# Side-chain swaps in a nanobody against nucleoside 2-deoxyribosyltransferase

The target is nucleoside 2-deoxyribosyltransferase from Rhodobacterales.

Target sequence: MAKPTAGLQRRLKTEVYKRAAQVAEIDFVVFLAGPYIEPEDKSKSSQSVASVLRFELFHSLSKEGYTVSLGEYHELIDSYKEELGPHHNAAAAELDHAQEVASLVIMIPDSPGSFAEIGAFSMKEDICKKMIILSDVTHEKSDGYLNTGPVKCAESLGSEVVYVDYKEVADCFSIVKKFSDRVKSKLILKLRLKT

Starting nanobody, numbered sequentially along the chain: QVQLAESGGGLVQPGGSLRLSCSASGGSFNFLFMGWYRQAPGKQRELVASIFGGIRGRTNYADSVKGRFTISRDNVEKRVYLEMNNLKPEDTAVYYCNALRDIDKYWGQGTQVTVSS

Predicted structure:
Amino acid sequence: MAKPTAGLQRRLKTEVYKRAAQVAEIDFVVFLAGPYIEPEDKSKSSQSVASVLRFELFHSLSKEGYTVSLGEYHELIDSYKEELGPHHNAAAAELDHAQEVASLVIMIPDSPGSFAEIGAFSMKEDICKKMIILSDVTHEKSDGYLNTGPVKCAESLGSEVVYVDYKEVADCFSIVKKFSDRVKSKLILKLRLKT
Amino acid sequence: QVQLAESGGGLVQPGGSLRLSCSASGGSFNFLFMGWYRQAPGKQRELVASIFGGIRGRTNYADSVKGRFTISRDNVEKRVYLEMNNLKPEDTAVYYCNALRDIDKYWGQGTQVTVSS
């Protein structure tokens, strides 16, 4: 196989840098699922240790330059109403968003709403392949339905499961940042190979 | 601070075409959501078309414009476009560009589109 000329190699490298800049700017979306938060109001995001964690992860990931999406965004649900037709609802909109928009999913299953979310997400291989689940370490040995059902299903379909102490915000952030950096690096490499 | 500015509105005959443009300046172009809304006299503002971040650039459209309108995004030029074809009198409205980043929502001032014989 003939190697490209020096001029072509320089043009290819330039296009790869432009694509990588696009991924760093906008193409990489992190969907952060878990207990309810109001991202602009910490006091309304403190219902549980897991809510506090999700709030802190939202702001820390955003500060790192990640584009983070939340199921709480009205724009997300409203945008999908027409597309989903007569069967539209918040759960279907969120599922479509996780499948079609998100580059990765961070799941913190620790509330009734988030248990419903992981139940839906664990049935979709396309979501599971790009999902990390931060599960409460106090439940690591549990044979409860969460562990033996949705978490186990998601893991079998490719999700990463990490048992964490939700109070250890810095440790949780390090875990999700490593996962996010790894997924983002794979995406950048994939874009380079297409060019 | 991000500022959005619309352009490309005007008067056009039924069946005609227009291309709206929205430029974003004064900040990073890392919006999760950018969209076009419209408001006709006496009606509520409605979402017309939207485009999300992500590698695929997922788009959504109101049923009333599907097949006729196309939203697109140019991350290098920091613009979002709405190409409007086969325009109808009921498309007459002020069109607004909107963007969401983190907790911040941004709106343009609007551009008038009038479809009349």

All structures here, and all verdicts on whether binding rises, falls or holds, are computed rather than measured.

1. Is the CDR3 variant D102R an improvement on the starting design? Prediction: No, a large step backward. The binder's D102 hydrogen-bonds to target S62 and, through its backbone, to target Y73. With arginine, no reliable bound arrangement emerges, perhaps because the side chain is too long for the site. The starting design remains the incumbent, the best so far.

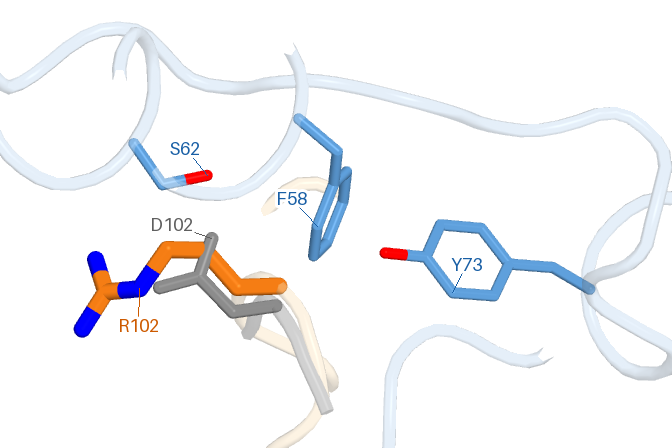
D102R near target F58, S62 and Y73, with the old side chain gray, the new one orange and target residues blue. Throughout, dashed lines are the polar contacts of just the one model drawn; the text goes by what most predictions agree on, which may be fewer bonds.

2. Is complex formation favoured or disfavoured by F33I in CDR1? Prediction: Strongly disfavoured. Isoleucine still touches target E75, as phenylalanine does. Binder R73 gains a salt bridge to target D27, while binder I55 and N75 lose hold of target D27 and I26. A branched side chain may be a poor substitute for the flat ring.

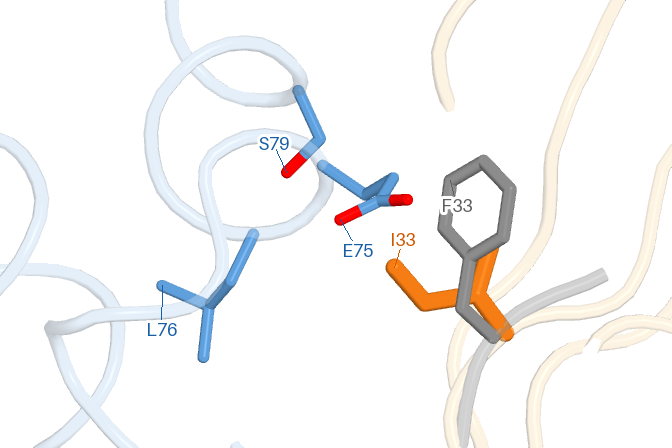
F33I with target E75, L76 and S79.

3. Does I55T in CDR2 hurt or help binding? Prediction: Neither. The binder's I55 rests against target D27, L187 and L191. Threonine gives up the leucines but hydrogen-bonds to D27 through both side chain and backbone. The polar gains appear to offset the hydrophobic losses, and the incumbent stays.

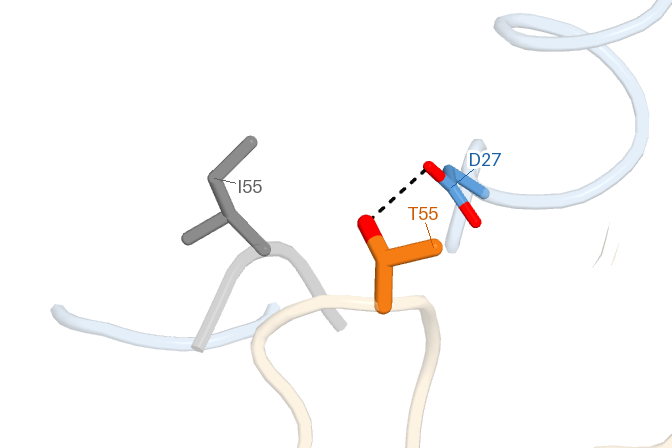
I55T beside target D27, with the old binder overlaid on the new pose.

4. Does the CDR2 variant S50D improve on the incumbent? Prediction: No, a step backward. The binder's S50 hydrogen-bonds to target S79, whereas aspartate finds no lasting partner. Binder K66 gains a salt bridge to target E82, but CDR2 loses contacts with target D27, D96 and H97. An added negative charge probably sits badly against this acidic surface.

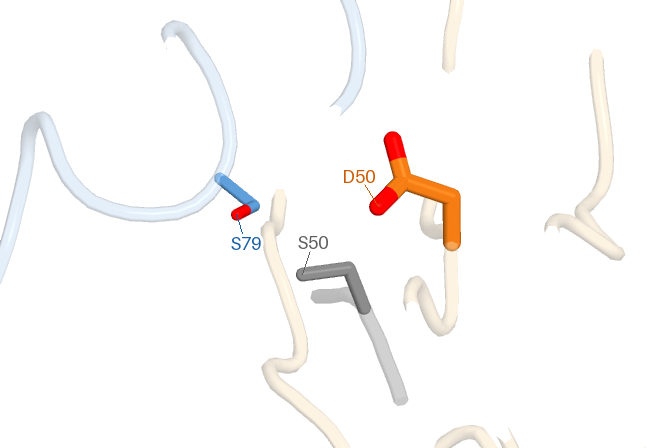
S50D and target S79.

5. Does F29L in CDR1 favour or disfavour the complex? Prediction: Neither; formation is essentially unaffected. The binder's F29 only grazes target E25 and I26, and leucine makes no consistent contact, so there seems little to lose. Binder I55 picks up a backbone hydrogen bond to target D27, but the swap is not kept.

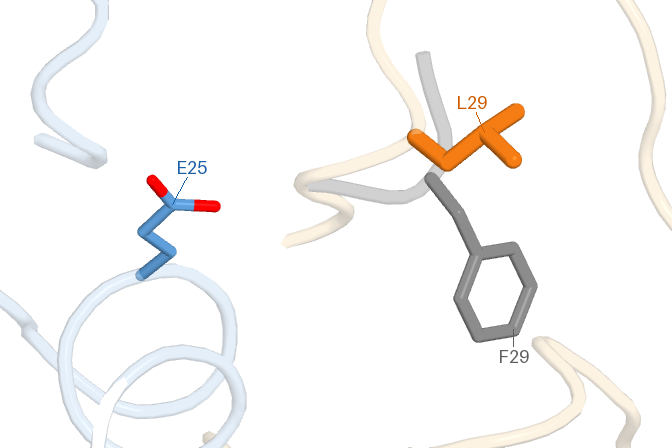
F29L near target E25.

6. Does F52Y in CDR2 hurt or help binding? Prediction: It hurts. The binder's F52 nestles among target L76, S79, Y80, H97 and V101. Tyrosine adds E75 but loses Y80 and V101, and binder contacts with target I26 and D27 also go. The extra hydroxyl likely shifts the ring within a partly hydrophobic pocket.

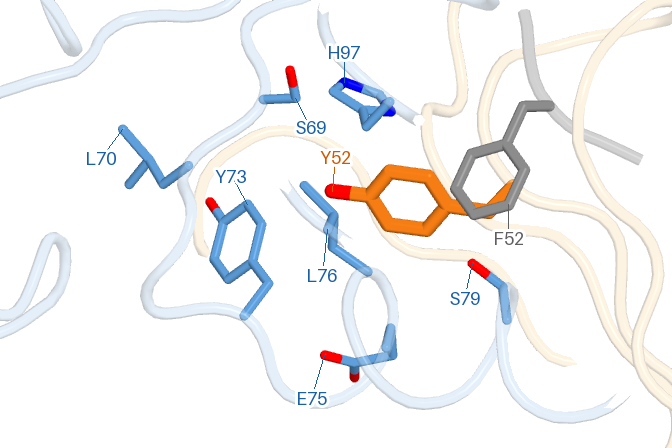
F52Y among target residues including E75, L76, S79 and H97.

7. Is the CDR2 variant G54R better than the incumbent? Prediction: No, it is worse. The binder's G54 shares a backbone-to-backbone hydrogen bond with target I26. With arginine the binder docks differently, and the residue hydrogen-bonds to target S103 and the backbones of D27, E100 and V101. The original fit may depend on glycine's small size or flexibility.

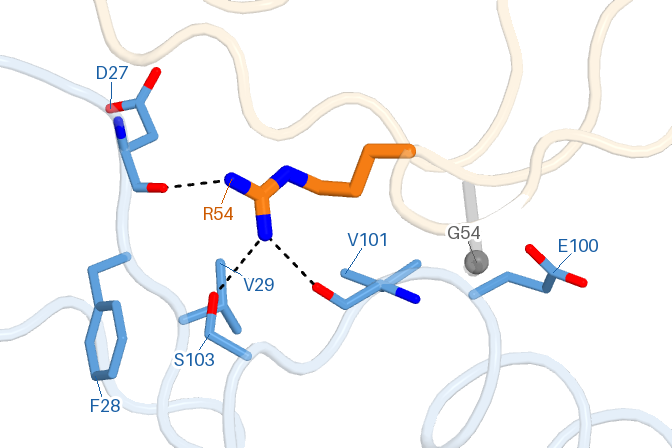
G54R near target D27, E100, V101 and S103, with the old binder overlaid on the new pose.

8. Is complex formation favoured or disfavoured by N30S in CDR1? Prediction: Disfavoured. The binder's N30 brushes target E25, G65 and T67, and serine is just as lightly engaged with D27 and T67. Target D27 gains a hydrogen bond from the backbone of binder F31 and loses its contact with binder I55. These small shifts do not clearly explain the decline.

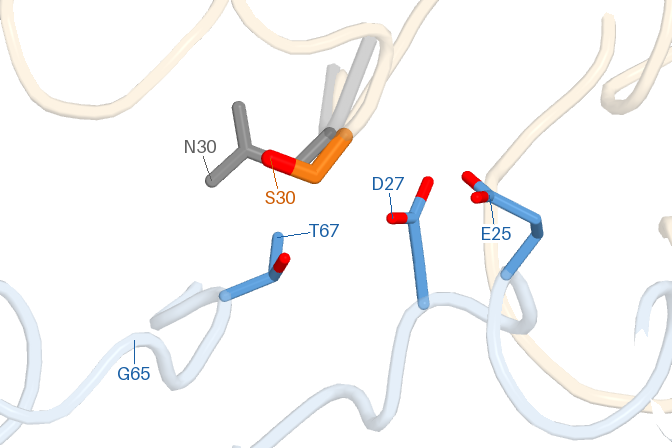
N30S with target E25, D27, G65 and T67.

9. Does F33L in CDR1 help or hurt binding? Prediction: It hurts badly. Phenylalanine lies against target E75, but with leucine the binder has no dependable placement on the target. Together with F33I, this suggests that hydrophobicity alone is not enough and that the ring's shape matters.

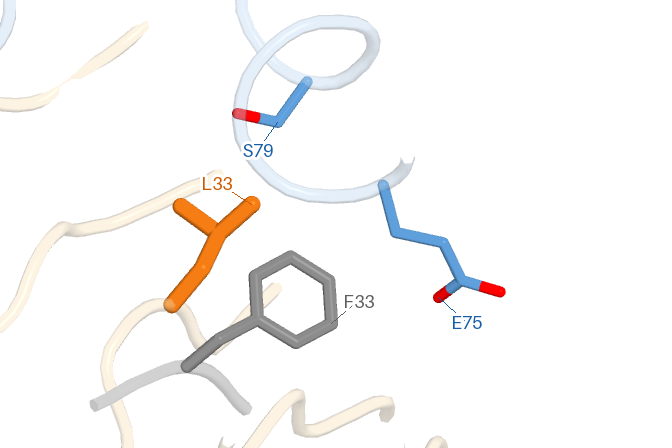
F33L beside target E75 and S79.

10. Does the CDR2 variant I55G beat the incumbent? Prediction: No, it falls behind. Glycine abandons isoleucine's contacts with target L187 and L191 and only skims target D27, E100 and V101. Binder F52 also loses target L76. Unlike threonine, glycine has no side chain to offer hydrogen bonds in exchange, which may account for the difference.

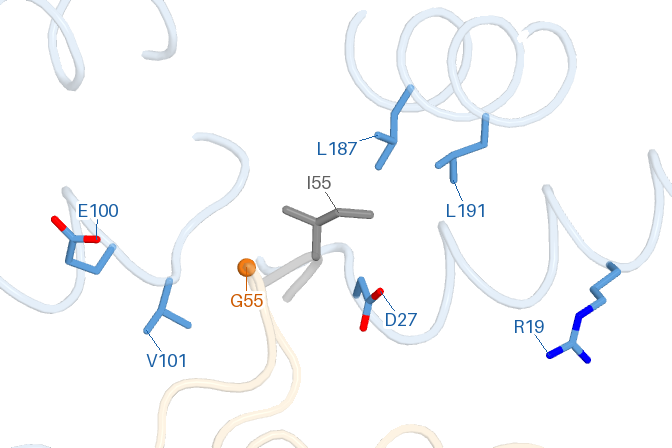
I55G with target residues including D27, E100, V101, L187 and L191.

11. Does R58H in CDR2 favour or disfavour the complex? Prediction: It disfavours it. The binder's R58 touches target Y80 and V101 and forms salt bridges with target E83 and D96. Histidine keeps the first pair but neither bridge, and binder I55 loses target D27. Shorter and mostly uncharged, histidine seems unable to satisfy these acids.

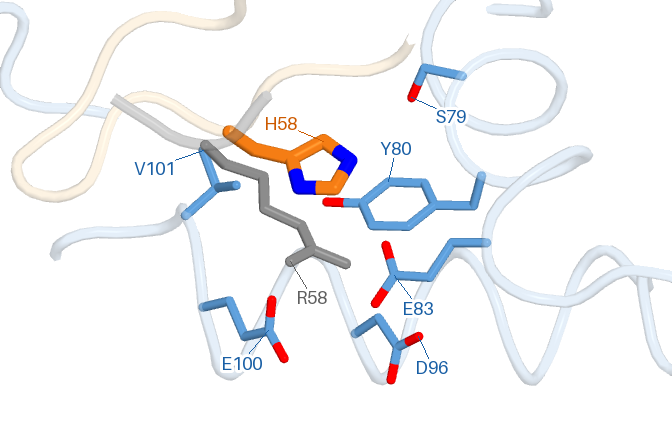
R58H facing target Y80, E83, D96 and V101.

12. Does D102N in CDR3 hurt or help binding? Prediction: It helps. Asparagine preserves aspartate's hydrogen bonds to target S62 and Y73, fits against target F58, and adds bonds to the backbones of target Y66 and V68. Its neutral amide can donate hydrogen bonds, as a carboxylate cannot, and is compact compared with arginine, which plausibly explains the gain. Elsewhere, the backbones of binder G54 and Y61 bond to target D27 and E83, while binder I55 loses D27. The D102N variant becomes the incumbent.

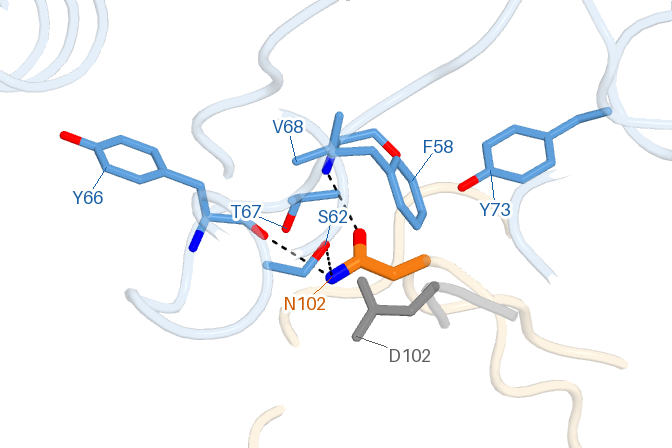
D102N among target F58, S62, Y66, V68 and Y73.

13. Is adding F33Y in CDR1 an improvement on the incumbent? Prediction: No, a step backward. Tyrosine has only a faint contact with target E75, which phenylalanine meets squarely. Binder N30 and I55 find new contacts, but binder L32 loses target T67, and binder L47 and S50 both lose target S79. The hydroxyl may nudge the binder out of position, so even a ring is not sufficient here.

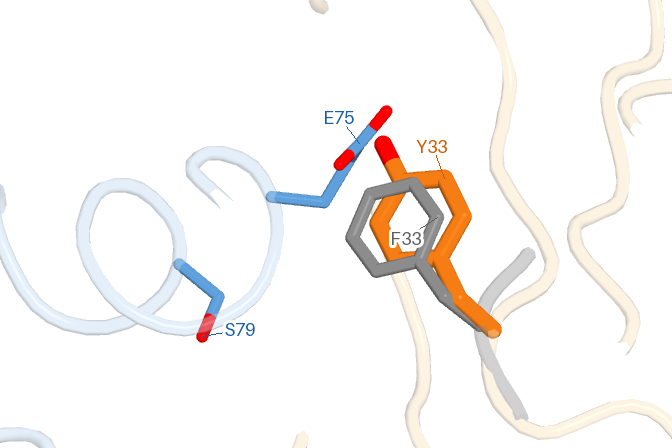
F33Y next to target E75 and S79.

14. Is complex formation favoured or disfavoured by K105R in CDR3? Prediction: Favoured. The binder's K105 forms a salt bridge with target E75, and arginine bridges both E75 and E40. Its longer reach and broad charged head probably let it serve both acids. Target E83 also trades a hydrogen bond with binder Y61 for a renewed salt bridge with binder R58. The incumbent now carries D102N and K105R.

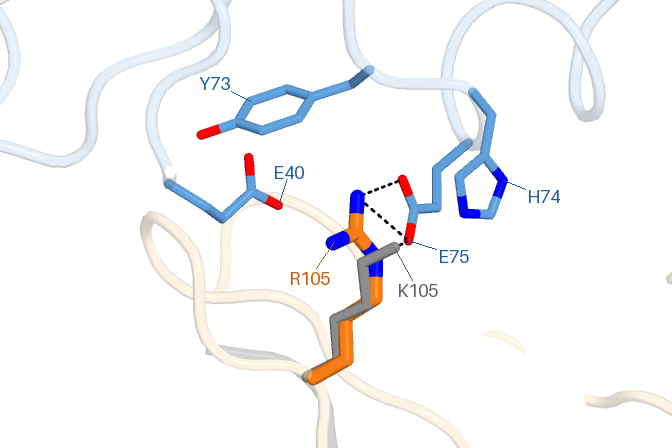
K105R with target E40, Y73, H74 and E75.

15. Does R58L in CDR2 hurt or help binding? Prediction: It hurts. Leucine touches only target Y80, giving up arginine's salt bridges to target E83 and D96 and its contact with V101. Other contacts reshuffle, and the hydrogen bond from binder S50 to target S79 is lost. As with histidine, the missing positive charge is the likely cause.

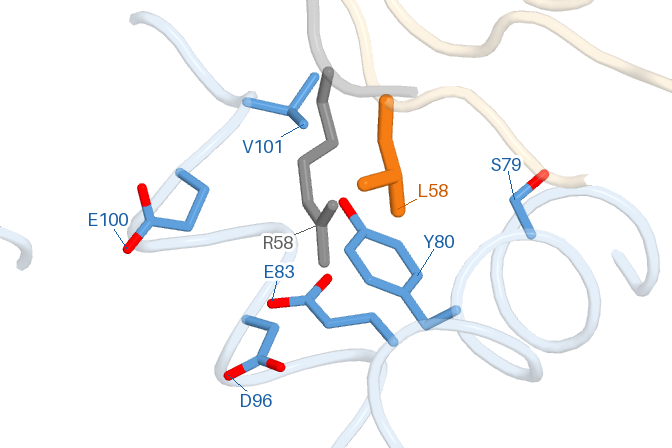
R58L facing target Y80, E83, D96 and V101.

16. Does the CDR3 variant L100M improve on the incumbent? Prediction: No, roughly equal. Methionine lies against target Y73 and E75 just as leucine does, so either hydrophobic side chain seems adequate. Binder R58 gains a contact with target E100, while binder N102 loses one with target F58. The incumbent stays.

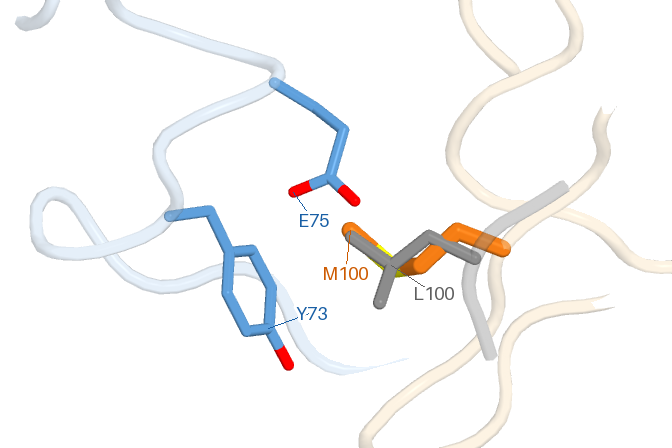
L100M beside target Y73 and E75.

The best design overall carries D102N and K105R. It is predicted to bind far better than the start, and its interface is modelled with confidence.

Final nanobody: QVQLAESGGGLVQPGGSLRLSCSASGGSFNFLFMGWYRQAPGKQRELVASIFGGIRGRTNYADSVKGRFTISRDNVEKRVYLEMNNLKPEDTAVYYCNALRNIDRYWGQGTQVTVSS

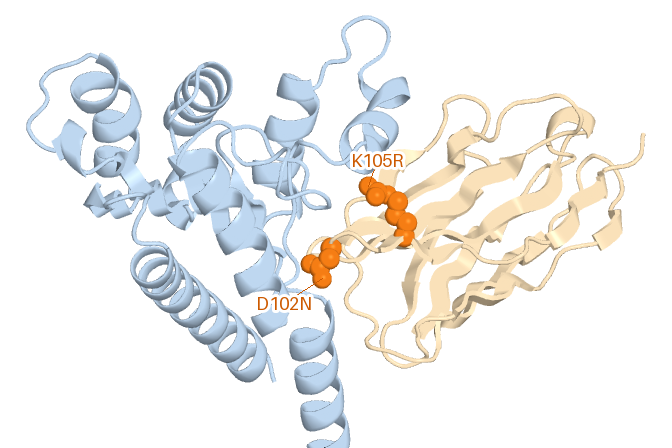
The final complex, with the target pale blue, the binder pale orange and the changed side chains as orange spheres.

The predictions favour a binder that meets this target's acids with long, positive side chains: arginine at binder position 58 for target E83 and D96, and at 105 for target E40 and E75. Binder R56, never varied, likewise pairs with target E100. They favour small, neutral hydrogen-bonding groups at binder positions 102 and 50: asparagine by target F58 and S62, and serine by target S79.

Phenylalanine is preferred at binder position 33, against target E75, and at 52, among target L76, H97 and V101. Binder L32 and I103 supply further nonpolar contact, though neither was tested. There is latitude for leucine at binder position 29, threonine at 55 and methionine at 100.

The computed results argue against replacing F33 or F52, even with tyrosine, and against removing the charge at 58 or the side chain at 55. They also disfavour arginine at 54 or 102, aspartate at 50 and, for unclear reasons, serine at 30.